The target was a putative polyhydroxyalkanoic acid system protein: MSAIHIHRHHQLGLPQARNIARQWATKAERKFDLRCHYISGDAQDTVRFERSGIQGTLQVRADQFELSAQLGFLFSAFAPSIEAQIAAQIDSLLHAHSTQPA

The starting nanobody, numbered sequentially along its chain, was: EVQLVESGGRLVRTGGSLRLSCAASGSTFTNLPFGWFRQAPGKEREVVALIDVDGGSTWHADFVKGRFTISRDNAKNTVYLQMNSLKPEDTAVYYCAALPLDNLRFYWGQGTQVTVSS

Predicted structure:
């Protein structure tokens, strides 16, 4: 079993970070066949996600995202590539939000 | 969607060598890690060897280490399993699998039979 960890700082504030996290959860359900559960909190939200062989959380704060996942054996062999792909997806959402004028 | 076709399985004697091929088609070969798996009668399918997208990151199960080598030729969209020093316990149906990174869904071939005789 292997774990991946992705940490990204941002300056969006919690309302915008929540918006990005909901977009990520929707995309993750469609693309990766994950089941996502959104848990709202006062200072942070948590997205729990799971499927066969993958489970984890995305922590949503005013100034950062932190994703942690546990990979089953078959997925763990490709952990660096999976981590890079998920990180790129998060970076893409952060970039698209920062370049989205009203 | 990825389509995988294995080939090269046949009867060989103990101590012999064999190379399996897995041709991939149906979608972009980019970001496509592969693996070889095997399943003997009455046993669970088990992982034999894995290769990541960069071709240099490989993993081999201990029971085949030093005897089997996974490789890939991205120009031909093909993955190989070179099997040396074959033993009767290597007898199984060998399957190729792919894990596209954009959806993380395993795709499987139909399998190719390898039989190692005494």
């Amino acid at each position: 079993m292997s774990a991946i960890h992705i940490h990204r700082h941002h300056q969006l504030g919690l309302p915008q970070a929540r918006n990005i996290a909901r977009q990520w959860a929707t995309k993750a359900e469609r693309k990766f066949d994950l089941r996502c559960h959104y848990i709202s909190g006062d200072a942070q939200d948590t997205v729990r996600f799971e499927r066969s062989g993958i489970q984890g959380t995305l922590q949503v704060r005013a100034d950062q995202f932190e994703l942690s996942a546990q990979l089953g054996f078959l997925f763990s062999a490709f952990a660096p590539s999976i981590e890079a792909q998920i990180a790129a997806q998060i970076d893409s959402l952060l970039h698209a939000h920062s370049t989205q004028p009203a | 969607e990825v389509q995988l076709v294995e080939s090269g399985g046949r009867l060989v004697r103990t101590g012999g060598s064999l190379r399996l091929s897995c041709a991939a088609s149906g979608s972009t070969f980019t970001n496509l890690p592969f693996g070889w798996f095997r399943q003997a009668p009455g046993k669970e399918r088990e992982v034999v060897a894995l290769i990541d997208v960069d071709g240099g990151s490989t993993w081999h199960a201990d029971f085949v280490k030093g005897r089997f080598t996974i490789s890939r030729d991205n120009a031909k969209n093909t993955v190989y399993l070179q099997m040396n020093s074959l033993k009767p316990e290597d007898t199984a149906v060998y399957y190729c699998a792919a894990l596209p990174l954009d959806n993380l869904r395993f795709y499987w071939g139909q399998g190719t039979q390898v039989t190692v005789s005494s």

All structures and binding effects here were computed rather than measured, and could be mistaken.

The first step, D102G+R105G, removed two CDR3 side chains: D102 had grazed target K31, F32 and Q85, and R105 target R51. In a word, the prediction was worse, and by a wide margin. No reliable pose emerged, perhaps because two glycines made the loop too flexible. Only improvements were carried forward, so the starting design remained the parent.

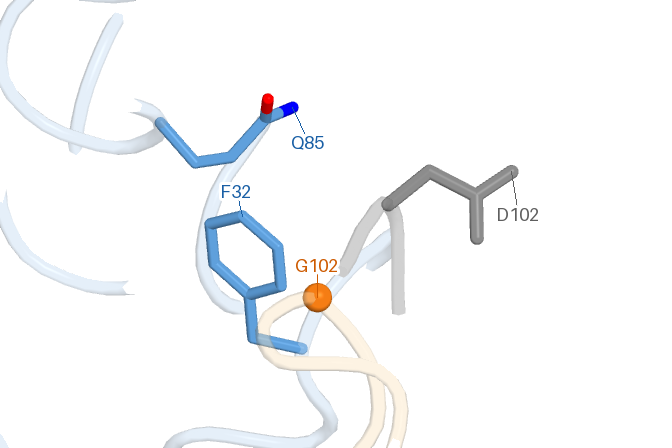
D102G overlaid on the parent's pose near target F32 and Q85, with the old side chain gray, the new residue orange and target residues blue. Here and below, any dashes link polar atoms that lie close in one sampled model; the discussion ignores those that don't recur across predictions.

D52E+L101F changed a CDR2 aspartate hydrogen-bonded to target S81 and a CDR3 leucine resting on target S81 and Q85. My read of the prediction was a large loss in affinity. The binder could not be placed confidently; either larger side chain may have crowded the target helix.

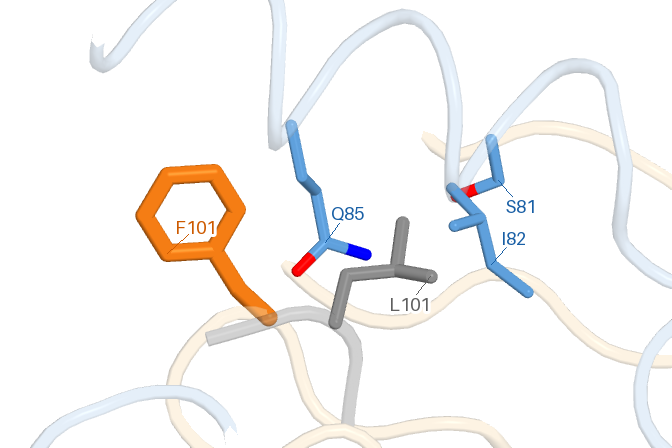
L101F beside target S81, I82 and Q85.

P33L+P100L replaced a CDR1 proline lying against target F78 and a CDR3 proline without steady contact. Engineered into the parent, the pair tightened predicted binding and was carried forward. L33 reached target F78 and S81, while L100 stayed out of contact. Binder L101 traded packing on target Q85 for a backbone hydrogen bond, and D52 lost its bond to target S81. Better packing or a freer backbone could explain the gain.

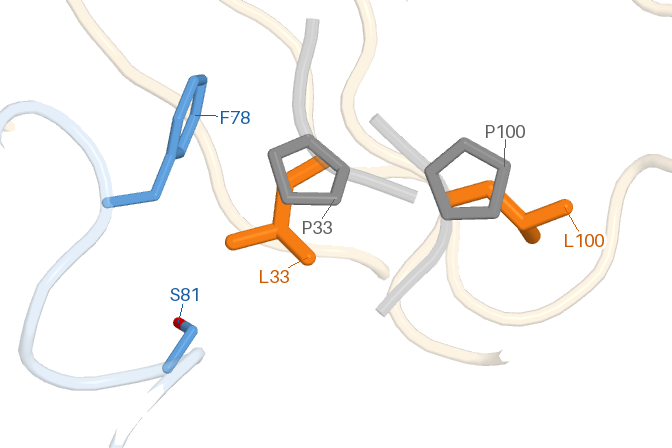
P33L+P100L with target F78 and S81.

G35L+L101S altered a CDR1 glycine skimming target F78 and the leucine contacting target S81 and Q85. What it did to modelled binding was weaken it. L35 packed against target L74 and F78, but S101 only brushed target Q85, and binder L33 left target S81. The new packing apparently did not repay those losses.

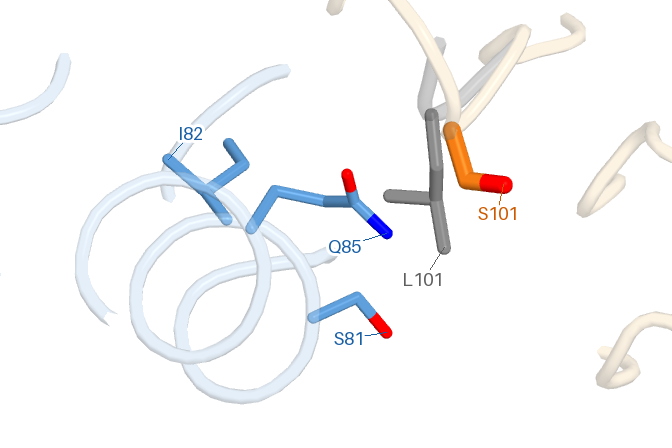
L101S beside target S81, I82 and Q85.

Consider next L99Y+L104Q in CDR3. L99 had covered target F78 and I82, while L104 lay on target F32 and I82, its backbone hydrogen-bonded to target R51. The pair badly hurt predicted binding and left no dependable pose. Polar groups were probably costly to bury in this hydrophobic patch.

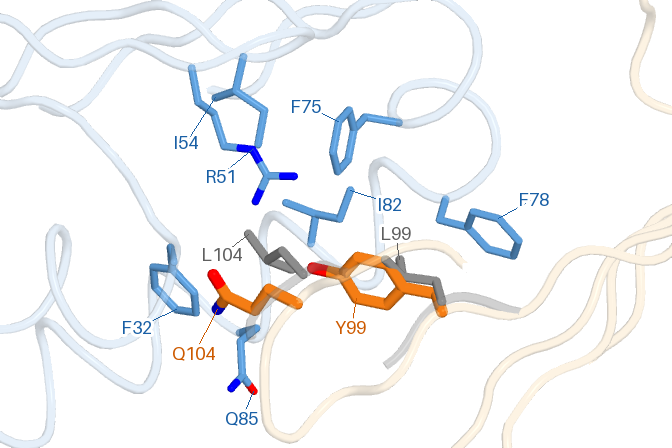
L99Y+L104Q overlaid on the parent's pose, with target F32, R51, F78 and I82.

T30S+D102E+N103T+F106G came next. T30 had no steady contact, D102 and N103 skirted target K31 and F32, and F106 packed against target L74, F75 and F78. Predicted binding improved greatly, and this became the parent. G106 merely grazed target L74, but binder R45, L101 and L104 gained packing on target F73, I82 and I54, respectively, while L33 left target S81. Removing the ring may have let CDR3 settle, though no substitution was tested alone.

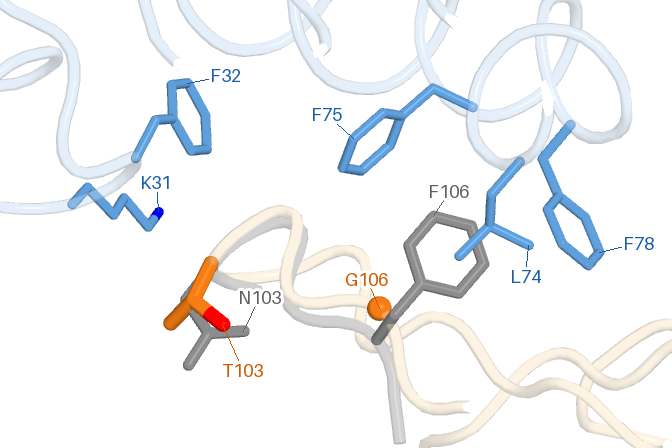
N103T+F106G with target K31, F32, L74, F75 and F78.

L33I+E102R changed the leucine on target F78 and a glutamate near target K31, F32 and Q85. Summed up briefly, the prediction was much worse. Both positions kept their contacts, although framework V47 lost target F73. Repulsion from target K31 or awkward branching at I33 was possible, but the contacts explained little.

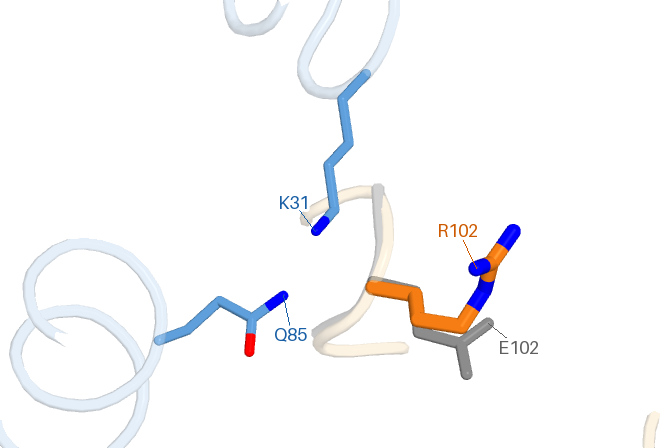
E102R near target K31 and Q85.

E102D+T103N restored two starting residues at positions lightly touching target K31 and F32. I read the prediction as no real difference, and the parent stayed. N103 made a backbone hydrogen bond to target R51 without evident benefit. The earlier gain therefore probably came from F106G or T30S, of which only the former lay at the interface.

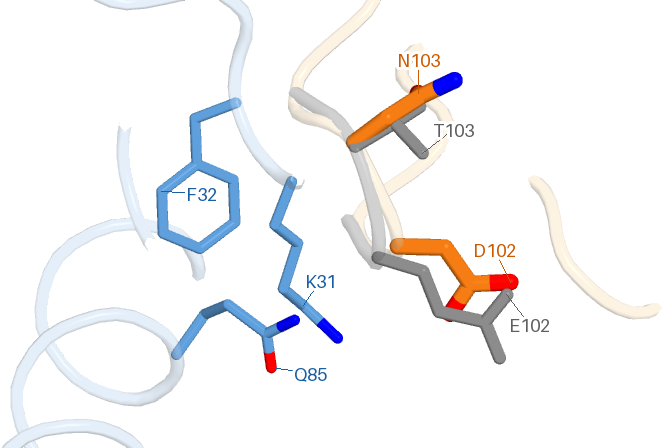
E102D+T103N near target K31, F32 and Q85.

D52N+V53S+G56S+G106Y changed three CDR2 residues lacking steady contacts and the glycine beside target L74. Built into the parent, the set roughly preserved predicted binding and was not kept. CDR2 gained nothing, Y106 packed on target L74 and F75, and binder L104 lost target I54. These effects may have cancelled, so a ring at 106 was not necessarily harmful.

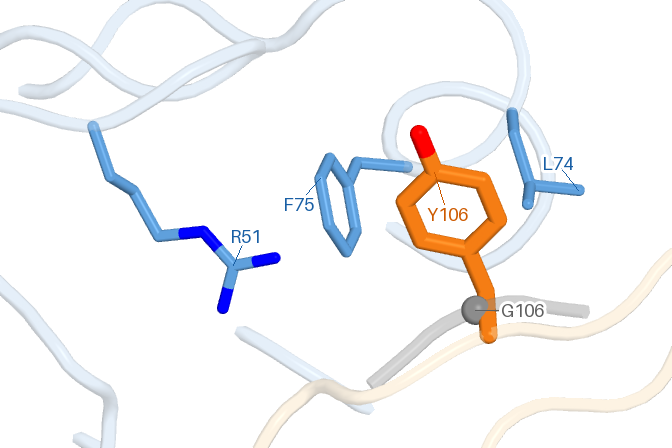
G106Y with target R51, L74 and F75.

G35R+L104D put charges at the glycine near target F78 and the leucine nestled among target F32, I54 and I82. Its effect on computed binding was to weaken it severely. No trustworthy pose remained, plausibly because either charge would have to shed water against a nonpolar surface.

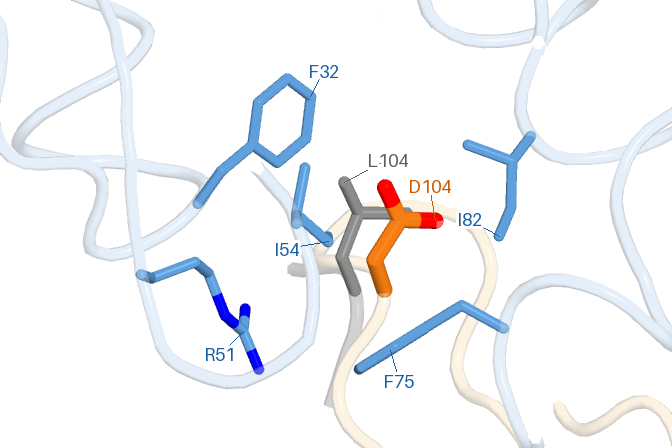
L104D overlaid on the parent's pose, with target F32, I54 and I82.

L50V+L99H+L101N+L104W replaced four leucines: CDR2 L50 on target A77 and F78, and three in CDR3 surrounding target I82. This hurt predicted binding heavily. The binder adopted a different pose, with H99 on target G72, F73 and L74, N101 bonded to target S52, and W104 around target I54 and L71. The leucines together had probably specified the original fit.

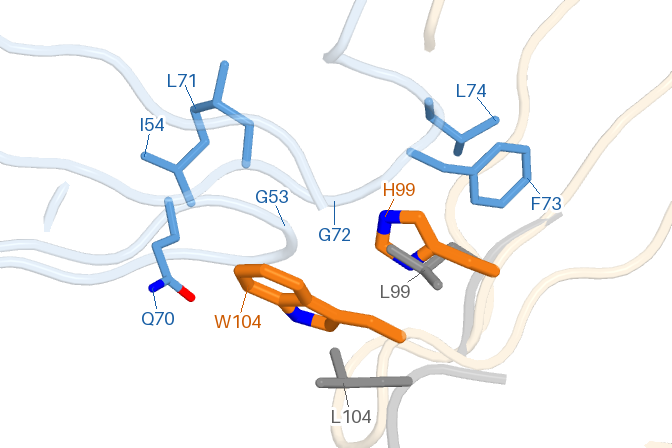
L99H+L104W near target I54, L71, F73 and L74, with the parent overlaid on the new pose.

L33S+F34W+E102Y+L104V altered two CDR1 residues at target F78, the glutamate near target K31, and the leucine on target F32, I54 and I82. Modelled binding worsened sharply. S33 still met target F78 and Y102 packed on target K31, but V104 touched target F75 instead of I54, and binder L101 lost its bond to target Q85. Shorter side chains at 33 and 104 may have filled the interface less well.

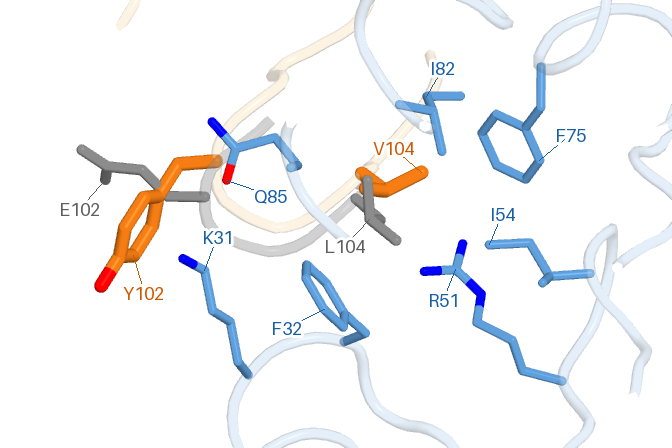
E102Y+L104V with target K31, F32, I54, F75 and I82.

F34Q+L50F+A98I+G106N changed the leucine on target A77 and F78, along with three residues grazing target F78 or L74. The short verdict from the prediction was far worse. Without a credible pose the cause was unclear; crowding at 50 or disturbed folding around 34 were candidates.

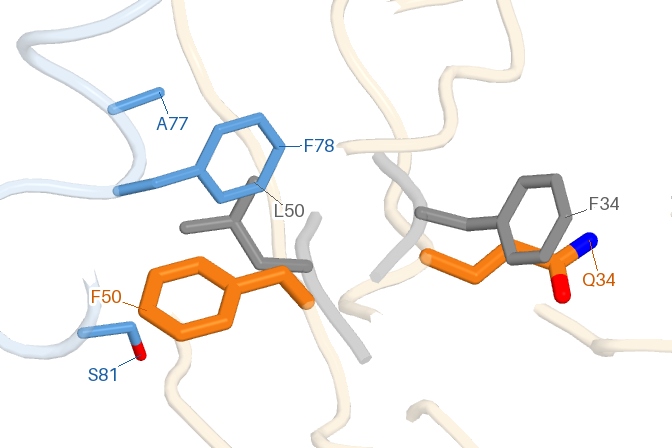
F34Q+L50F near target A77, F78 and S81.

L50W+L104W enlarged the leucine on target A77 and F78 and the one on target F32, I54 and I82. My read here was a steep drop in predicted affinity. W50 hydrogen-bonded to the backbone of target A77, and W104 added target Q85 and I86. However, binder V47 lost target F73, and L101 came off target S81 and I82, suggesting that the rings displaced neighbouring packing.

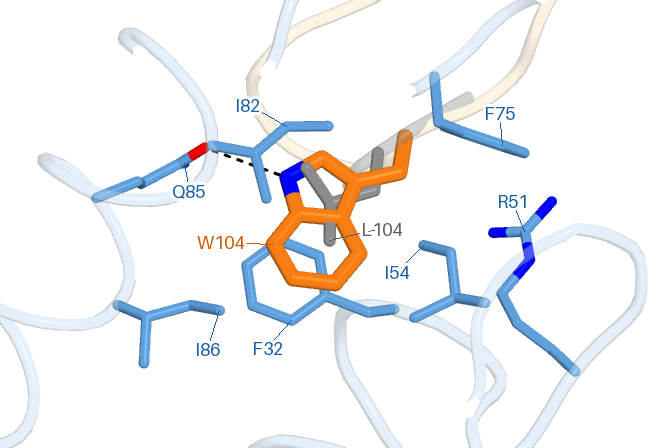
L104W among target F32, I54, I82, Q85 and I86.

L33V+G35R+L104I+G106R changed two residues facing target F78, the leucine on target F32, I54 and I82, and the glycine by target L74. Introduced into the parent, it loosened predicted binding drastically and gave no convincing pose. The arginines beside hydrophobic surface were likely suspects, so the milder substitutions could not be judged.

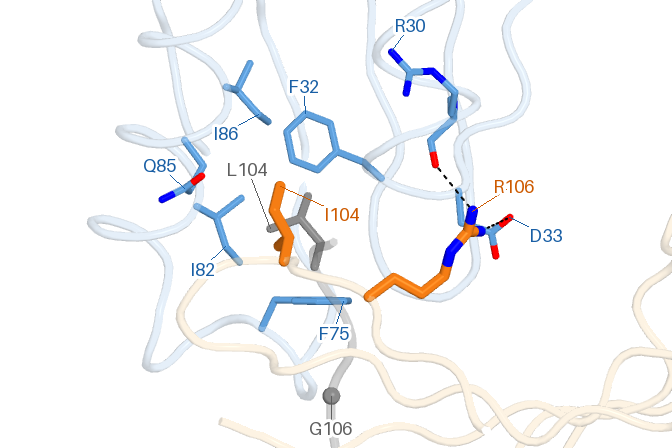
L104I+G106R with target F32, F75 and I82.

N31R+L33A+G56S+G106E altered two noncontacting residues, the leucine on target F78 and the glycine near target L74. What it did to expected binding was weaken it greatly. A33 still touched target F78 and E106 lay on target L74 and F75, but binder V47 and L101 lost contacts. A smaller side chain at 33 and a poorly solvated charge could both have contributed.

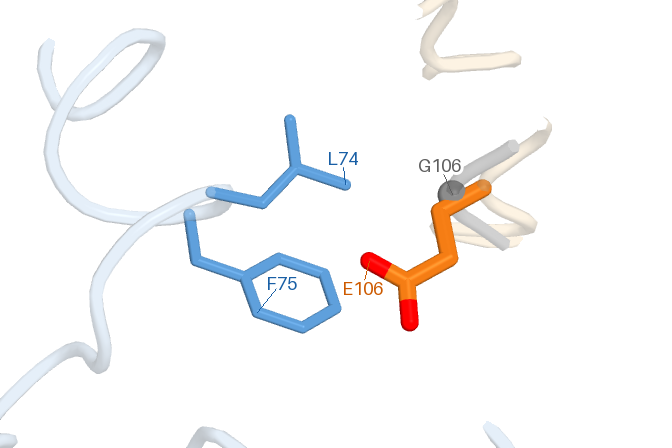
G106E beside target L74 and F75.

Now take L99M+L104R, at the leucines flanking target I82, with L99 also on target F75 and F78. It hurt predicted binding severely, and the pose became uncertain. Methionine preserved hydrophobic character, making arginine the likelier cause, though neither was isolated.

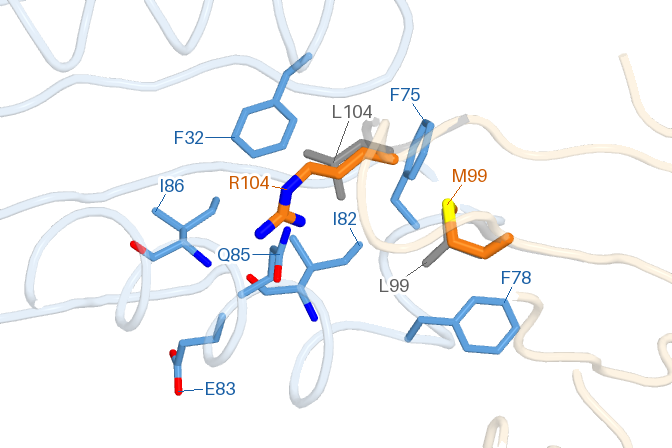
L99M+L104R overlaid on the parent's pose, with target F32, F75, F78 and I82.

F34I+G35L changed adjacent CDR1 residues that skimmed target F78. Predicted binding worsened. L35 packed on that ring, but framework F37 lost target L74 and A77, and framework W108 lost target F73. Every variant enlarging G35 had fared worse, suggesting that the space was needed, although each carried other substitutions.

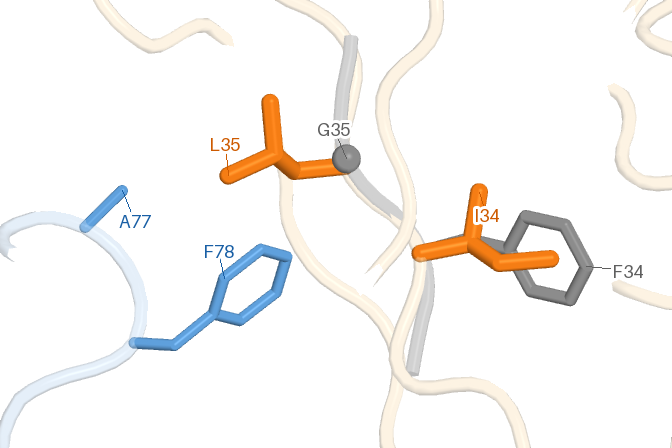
F34I+G35L near target A77 and F78.

L99F+Y107I replaced the leucine on target F75, F78 and I82 and a CDR3 tyrosine brushing target L74. I would sum up the prediction as much worse. F99 met only target L74 and F75, and I107 had no steady partner. Despite new contacts elsewhere, framework F37 and R45 lost target F73, so the ring may have shifted the binder.

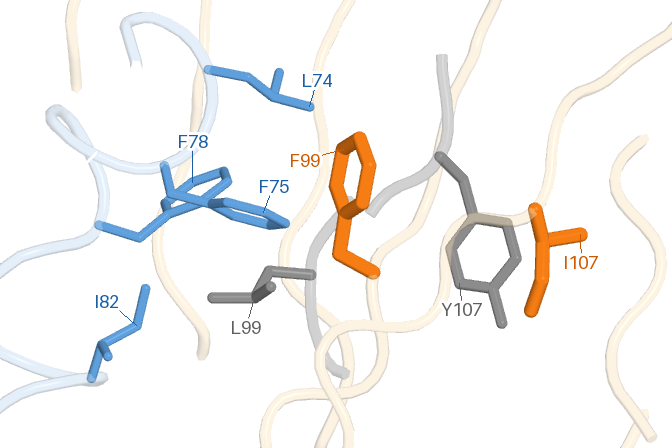
L99F+Y107I with target L74, F75, F78 and I82.

The best design came from the sixth step, carried T30S+P33L+P100L+D102E+N103T+F106G, and was predicted to bind far better than the start: EVQLVESGGRLVRTGGSLRLSCAASGSTFSNLLFGWFRQAPGKEREVVALIDVDGGSTWHADFVKGRFTISRDNAKNTVYLQMNSLKPEDTAVYYCAALLLETLRGYWGQGTQVTVSS

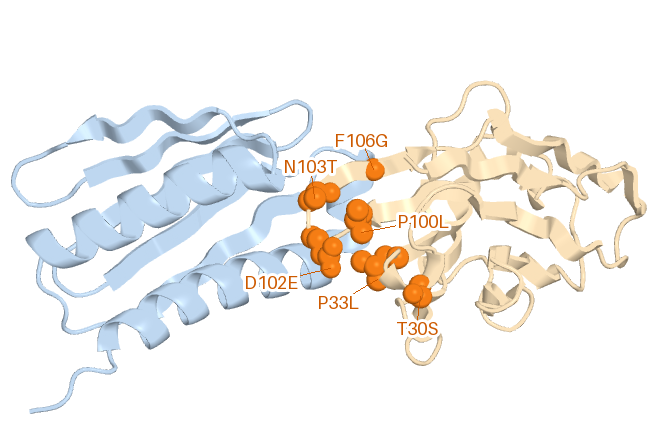
The final complex, target pale blue and binder pale orange, with side chains differing from the start as orange spheres.

The predictions favored medium-sized hydrophobic side chains against the target's largely helical patch. In the confidently modelled final interface, binder L33, L50 and L99 surrounded target F78, while binder L99, L101 and L104 enclosed target I82. L104 also reached target F32 and I54, and backbone hydrogen bonds joined L101 and L104 to target Q85 and R51. Framework F37, R45, V47 and W108 together covered target F73, L74 and A77.

The favored pattern was to keep those five leucines and G35, with glycine at 106, although tyrosine was tolerated there in one combination. Binder positions 52, 53, 56, 102 and 103 accepted modest changes. The predictions argued against charges facing the hydrophobic patch, aromatic or polar replacements for the leucines, and new contacts bought at the expense of framework packing. Because every step combined substitutions, these preferences remain inferences at any single position.